Side-chain swaps in a minibinder designed against Spongiibacter YaeQ

Target, the YaeQ protein from Spongiibacter: MALTATVFKASLDISDLRRHHYQHYAFTIARHPSETDERMMLRLLAFALFAHQDLEFTRGISDTDEPDLWLKAPSGEIELWVELGNPSSKRLRRARSLASKIMVVSYGGRTAEQWWLENERELRGFKSLSLIEIAQTESQALAEMAQRNMRLQFTLDEDSIWVSDQNTSLEIQAQLRLGDWAI

Starting 65-residue binder: MEIDEDEISVEELPGYTRIDEVEDNDDLSPAEALIKEILRLLSDGNKDASKPIEKLIKKLKEILQ

Predicted starting complex, target first:
Amino acid sequence: MALTATVFKASLDISDLRRHHYQHYAFTIARHPSETDERMMLRLLAFALFAHQDLEFTRGISDTDEPDLWLKAPSGEIELWVELGNPSSKRLRRARSLASKIMVVSYGGRTAEQWWLENERELRGFKSLSLIEIAQTESQALAEMAQRNMRLQFTLDEDSIWVSDQNTSLEIQAQLRLGDWAI
Amino acid sequence: MEIDEDEISVEELPGYTRIDEVEDNDDLSPAEALIKEILRLLSDGNKDASKPIEKLIKKLKEILQ
């Protein structure tokens, strides 16, 4: 039986004051039936944080061997591996062997806090891993901005992430637990 | 198979996300890009967007110094 994805359209205007990156992107997004609005919107946030002409969404939730996004060099080597959620340490050890840098965007409130506590010691040993945590109230507020046709403006600086549409402006104060925000 | 415009079969396009358009701003100086984004936010009329606008203006002032 075929599962039906829901199609969304998103326009992102990204003003990344950290990198002087000022770009507009338009997407067609097939939200997988197993994917929540929260996860879909976090995929867009992750794209904005690391936007690059060669940054790609993968099959993500549909393929356990791929990250959620990656950036590949022309040689095919993976320069950046982006994980959404709370991946196992085994999965992150595999990503470490395959990619130069790993970024984890952790969310889920108490579940994400418990995941961090259980894995903190091992993850601090990774030299190429950065980890930010999005508070549950913030990721849920971001999810509420999901619409079939979205126009989003991202303003990123060293201290904050602002996401705005025609009706709402949301501040996300992501907690940096490991590494740094730069790719 | 029939798929309406709001749905995509997972068997055909599982987790699909396509970049439809990229606007290249390479011709703009940082100041020009900031002005463009400030004007875009102002034109949207979102009364709650004052903080991102303030941040863009602050960065613009830093560049012009």

All structures were modelled, and whether a swap strengthened, weakened or maintained binding was decided by calculation rather than experiment.

The first design put phenylalanine in place of Asn25, a binder loop residue that lay against target Tyr22 and hydrogen-bonded to its backbone. Predicted binding was essentially unchanged from the starting binder, which remained the reference (the best design so far). Phenylalanine kept the packing without the hydrogen bond.

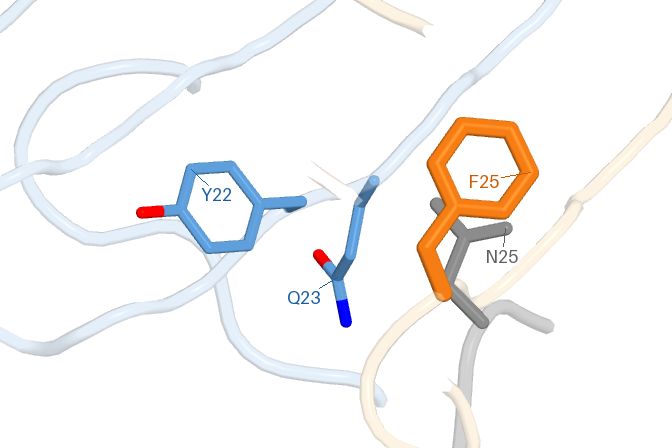
Phenylalanine (orange) in place of Asn25 (gray), near target Tyr22 and Gln23 (blue). In every panel, a dashed line is a polar contact in that particular model; the text goes by what most predictions agree on, which may be fewer bonds.

Next came aspartate in place of loop residue Asn46 and methionine in place of Lys59, in the second helix. Asn46 had hydrogen-bonded to target Ser169 and the backbone of Asp165 and Thr168, while Lys59 rested on target Leu17. The calculation strongly disfavored the pair, and no reliable binding mode emerged. Aspartate cannot donate hydrogen bonds as the amide does and would bring negative charge near Asp165, although the methionine may also have contributed.

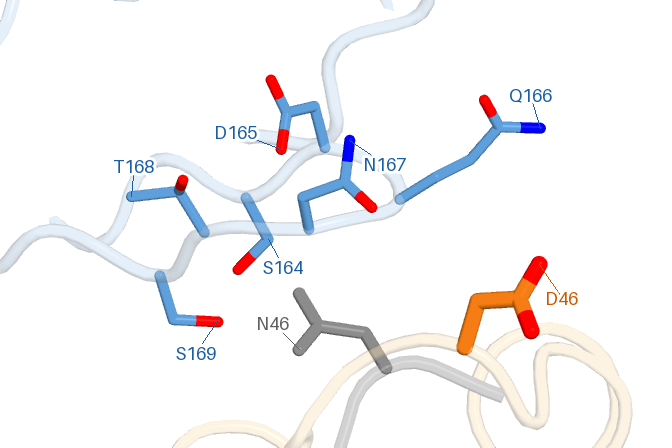
Aspartate in place of Asn46, overlaid on the reference pose beside target Asp165, Thr168 and Ser169.

Serine was then tried in place of Asn25, the binder's contact with target Tyr22. The swap was neutral in the calculation. Serine kept the backbone hydrogen bond but lost the packing, the reverse of phenylalanine, suggesting that neither interaction was individually essential.

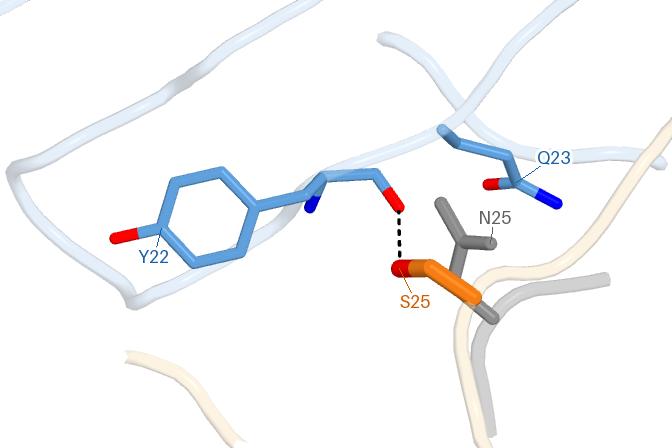
Serine in place of Asn25, near target Tyr22 and Gln23.

Lysine in place of Ala49 altered a loop residue that only grazed target Ser164 and Ser169. This design was a poorer predicted binder, with an uncertain placement on the target. A long, charged side chain may not fit where the loop approaches so closely.

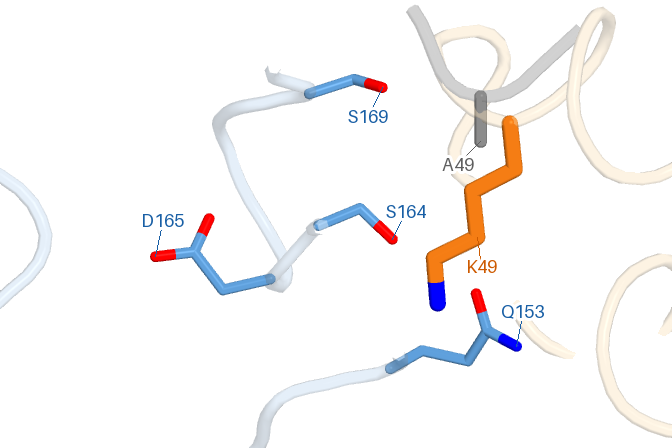
Lysine in place of Ala49, near target Ser164 and Ser169.

Arginine in place of Lys55 changed a second-helix residue that lay against target Trp162 and formed a salt bridge with Asp157. The swap was predicted to impair binding, and the complex could not be modelled with confidence. Since the charge was conserved, the bulkier guanidinium group may have been responsible.

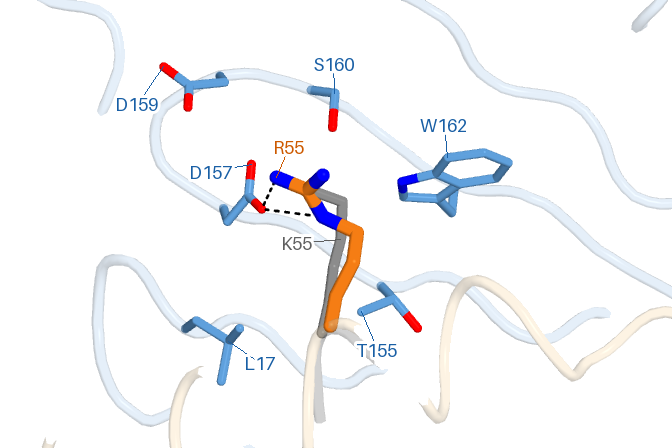
Arginine in place of Lys55, near target Asp157 and Trp162.

Another design combined tryptophan in place of Asp20 with leucine in place of Lys59, the neighbor of target Leu17. Asp20, in the binder's second strand, had paired with the backbone of target Ala26 and hydrogen-bonded to Thr28. The calculation disfavored this design and gave no dependable pose. Replacing a small hydrogen-bonding group with a large ring could have disturbed the strand pairing, but the two swaps were not separated.

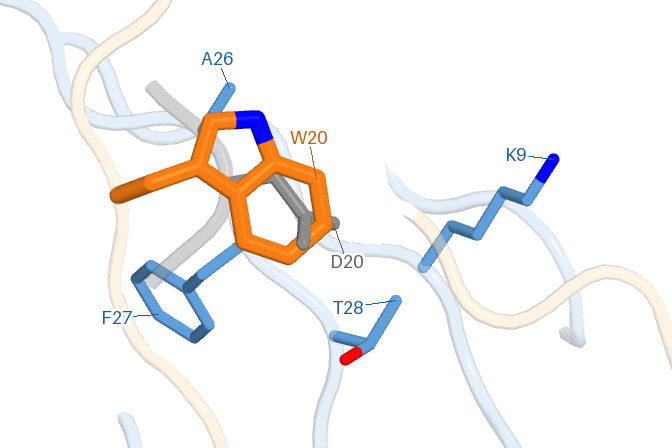
Tryptophan in place of Asp20, near target Ala26 and Thr28.

Tryptophan in place of Tyr16 enlarged a second-strand residue whose only steady contact was a backbone hydrogen bond with target Ala30. The swap was predicted to improve binding, and this design became the reference. Tryptophan kept that bond, packed against target His32, Arg59 and Ser62, and hydrogen-bonded to Ser62 and the Arg59 backbone. The larger ring probably reached surface that tyrosine had left uncovered.

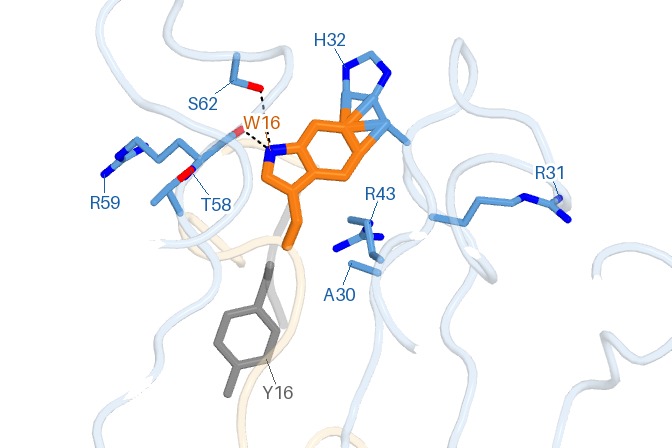
Tryptophan in place of Tyr16, among target Ala30, His32, Arg59 and Ser62.

On this background, glutamine was put in place of Pro14 and glutamate in place of Thr17. Pro14, in a loop, had skimmed target Arg59; Thr17, in the second strand, had packed against target Phe27, Ile29 and Phe57 and hydrogen-bonded to Arg43. The pair was predicted to destabilize the complex. Glu17 gained a salt bridge with Arg43 but lost Phe27, and Gln14 settled against Arg59 while Trp16 lost that contact. A charge may be costly in this largely hydrophobic site.

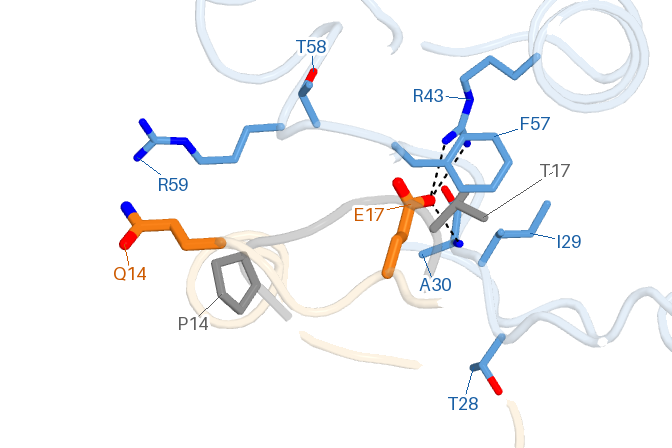
Glutamate in place of Thr17 and glutamine in place of Pro14, near target Ile29, Arg43, Phe57 and Arg59.

Histidine in place of Ile19 accompanied arginine in place of Lys55. Ile19, in the second strand, had nestled against target Phe27 and Phe47, while Lys55 touched target Thr155 and Asp157. The result was a much poorer predicted binder. His19 took up the bonds to target Ala26 and Thr28 previously made by Asp20, and binder Gly15 paired with target Ala30, implying that the strand had slipped by one residue. Losing a hydrophobic anchor could explain this, although Arg55, here salt-bridged to target Asp157 and Glu171, had already been disfavored alone.

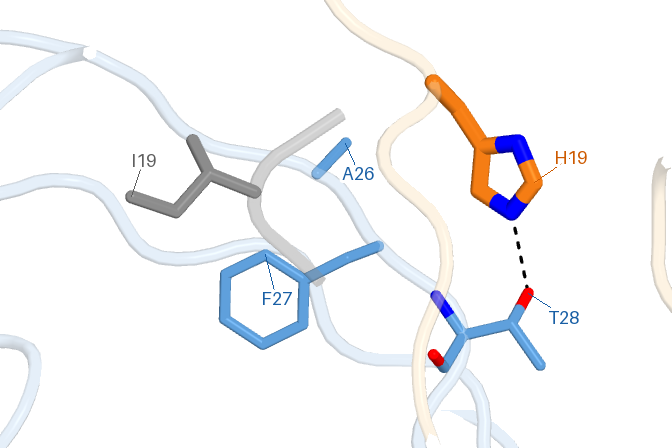
Histidine in place of Ile19, near target Ala26, Phe27 and Thr28, with the reference overlaid on the new pose.

Tyrosine in place of Glu5, a loop residue scarcely touching target Val7, was paired with asparagine in place of Trp16, which contacted target Ala30, His32, Arg59 and Ser62. Together they were predicted to impair binding. Tyr5 remained peripheral, whereas Asn16 gave up the tryptophan's contacts for target Glu56, making the loss of the ring the likelier cause.

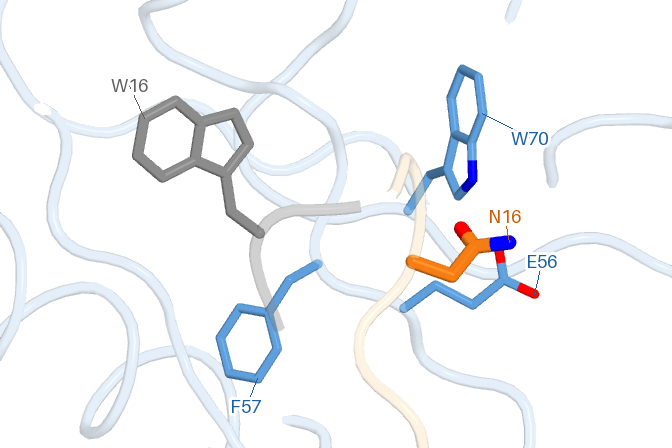
Asparagine in place of Trp16, near target Glu56 and Phe57, with the reference overlaid on the new pose.

The next design had glutamine in place of Leu13, a loop residue against target Ala30, and arginine in place of Glu37. That glutamate, in the first helix, had touched target Tyr22 and sat near the like-charged target Asp13. Predicted binding stayed about level. Arg37 packed against Asp13 and hydrogen-bonded to target Ser15 and the Gln23 backbone, while Gln13 made no lasting contact. Gains and losses may have cancelled.

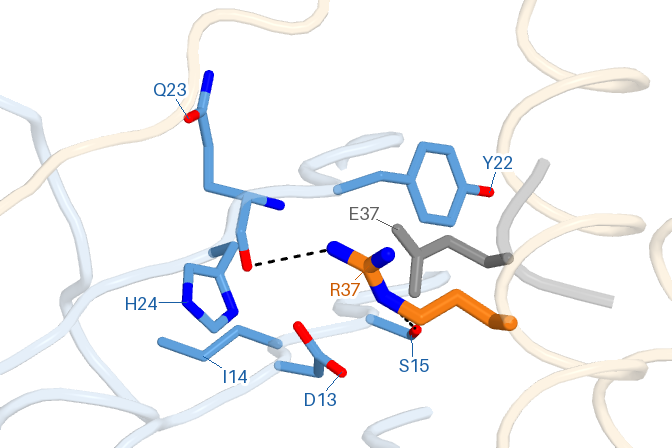
Arginine in place of Glu37, near target Asp13, Ser15, Tyr22 and Gln23.

Tyrosine in place of Glu5, at the fringe near target Val7, was also combined with lysine in place of Thr17, which sat against target Phe27, Ile29 and Phe57. This design was disfavored by the calculation. Tyr5 again added little, but the binder shifted: Lys17 left the hydrophobic site and took over the backbone pairing with target Thr28 from Arg18, and Ile19 lost target Phe47. As with glutamate, a long, charged residue seemed ill suited to position 17.

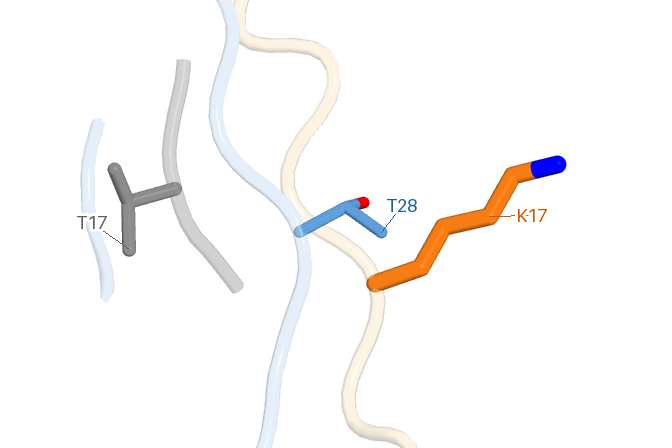
Lysine in place of Thr17, near target Thr28, with the reference overlaid on the new pose.

Methionine was then introduced in place of both Glu37 and Asp44, in the first helix. Both acids had lain near target Asp13; Glu37 also touched target Tyr22, and Asp44 formed a salt bridge with target Arg151. The pair was predicted to stabilize the complex, and the design became the reference. Met37 packed against target Asp13, Tyr22 and Gln23, and Met44 against Arg151 and Asp165, while binder Arg40 and Ser43 gained hydrogen bonds to Arg151. Relief of repulsion and added packing probably outweighed the lost salt bridge, though neither swap was tested alone.

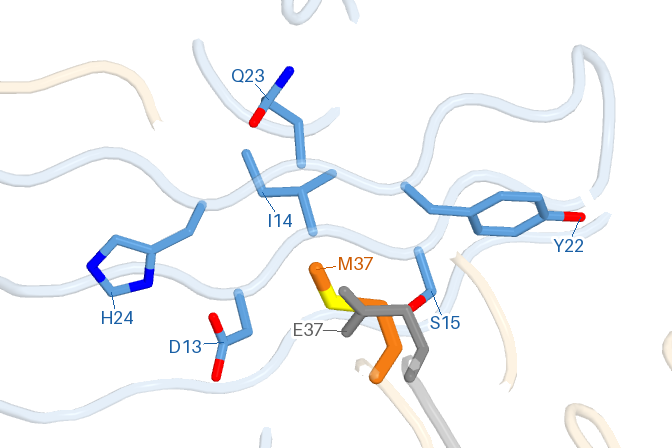
Methionine in place of Glu37, near target Asp13, Tyr22 and Gln23.

Leucine in place of Arg18, a strand residue paired through its backbone with target Thr28, was combined with isoleucine in place of Lys55, the partner of target Asp157 and Trp162. The calculation showed no clear preference. Leu18 preserved the pairing, and Ile55 packed against target Thr155 instead, suggesting that the salt bridge was dispensable.

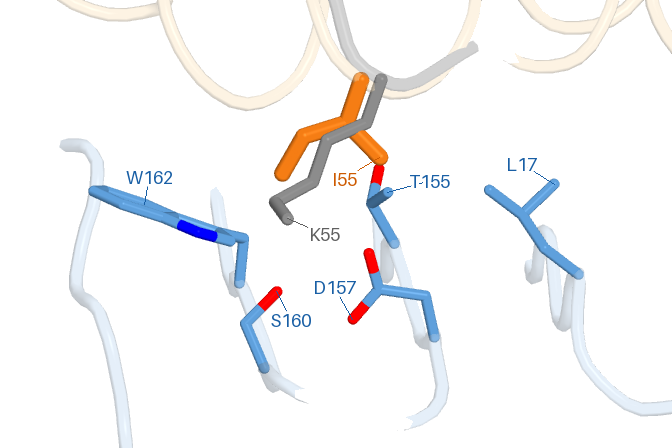
Isoleucine in place of Lys55, near target Thr155, Asp157 and Trp162.

Leucine in place of Arg18, opposite target Thr28, was also examined alone. It too left predicted binding about the same, and the reference was retained. The backbone hydrogen bond persisted, so this position apparently contributed mainly through its main chain.

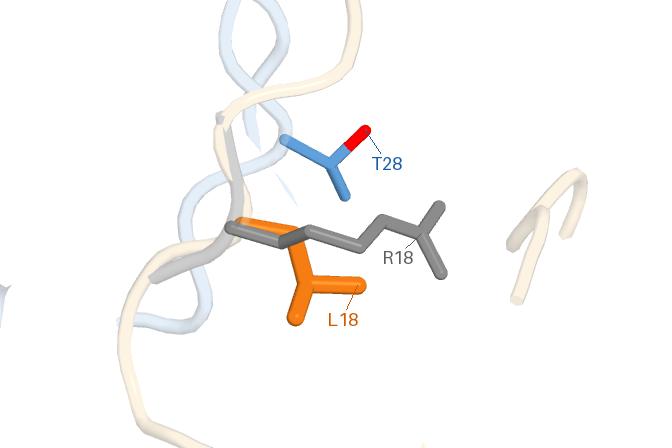
Leucine in place of Arg18, beside target Thr28.

The best design thus carried tryptophan in place of Tyr16 and methionine in place of Glu37 and Asp44. It was a far better predicted binder than the start, with a confidently modelled interface.

Final binder: MEIDEDEISVEELPGWTRIDEVEDNDDLSPAEALIKMILRLLSMGNKDASKPIEKLIKKLKEILQ

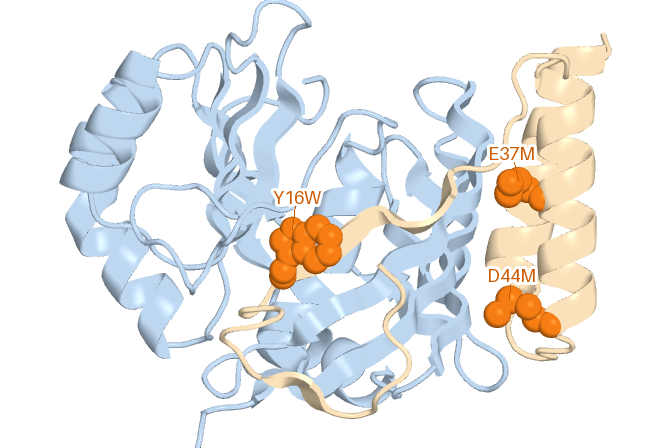
The final complex, with the target pale blue, the binder pale orange and the side chains that differ from the start as orange spheres.

Overall, the predictions favored a binder whose second strand paired in register with target residues 26 to 30, with compact, uncharged Thr17 and hydrophobic Ile19 against the patch around target Phe27. Tryptophan was preferred at position 16, although its side-chain contacts did not persist in the final model. In the first helix, methionines were favored together over the acids at 37 and 44, near target Asp13. The hydrogen bonds of Asp20 and Asn46 appeared worth keeping, as did a small residue at 49, while positions 18 and 25 tolerated the swaps tried. The calculations argued against lysine at 49 and arginine at 55 and, from paired swaps only, against charge at 17, histidine at 19, asparagine at 16, tryptophan at 20 and aspartate at 46.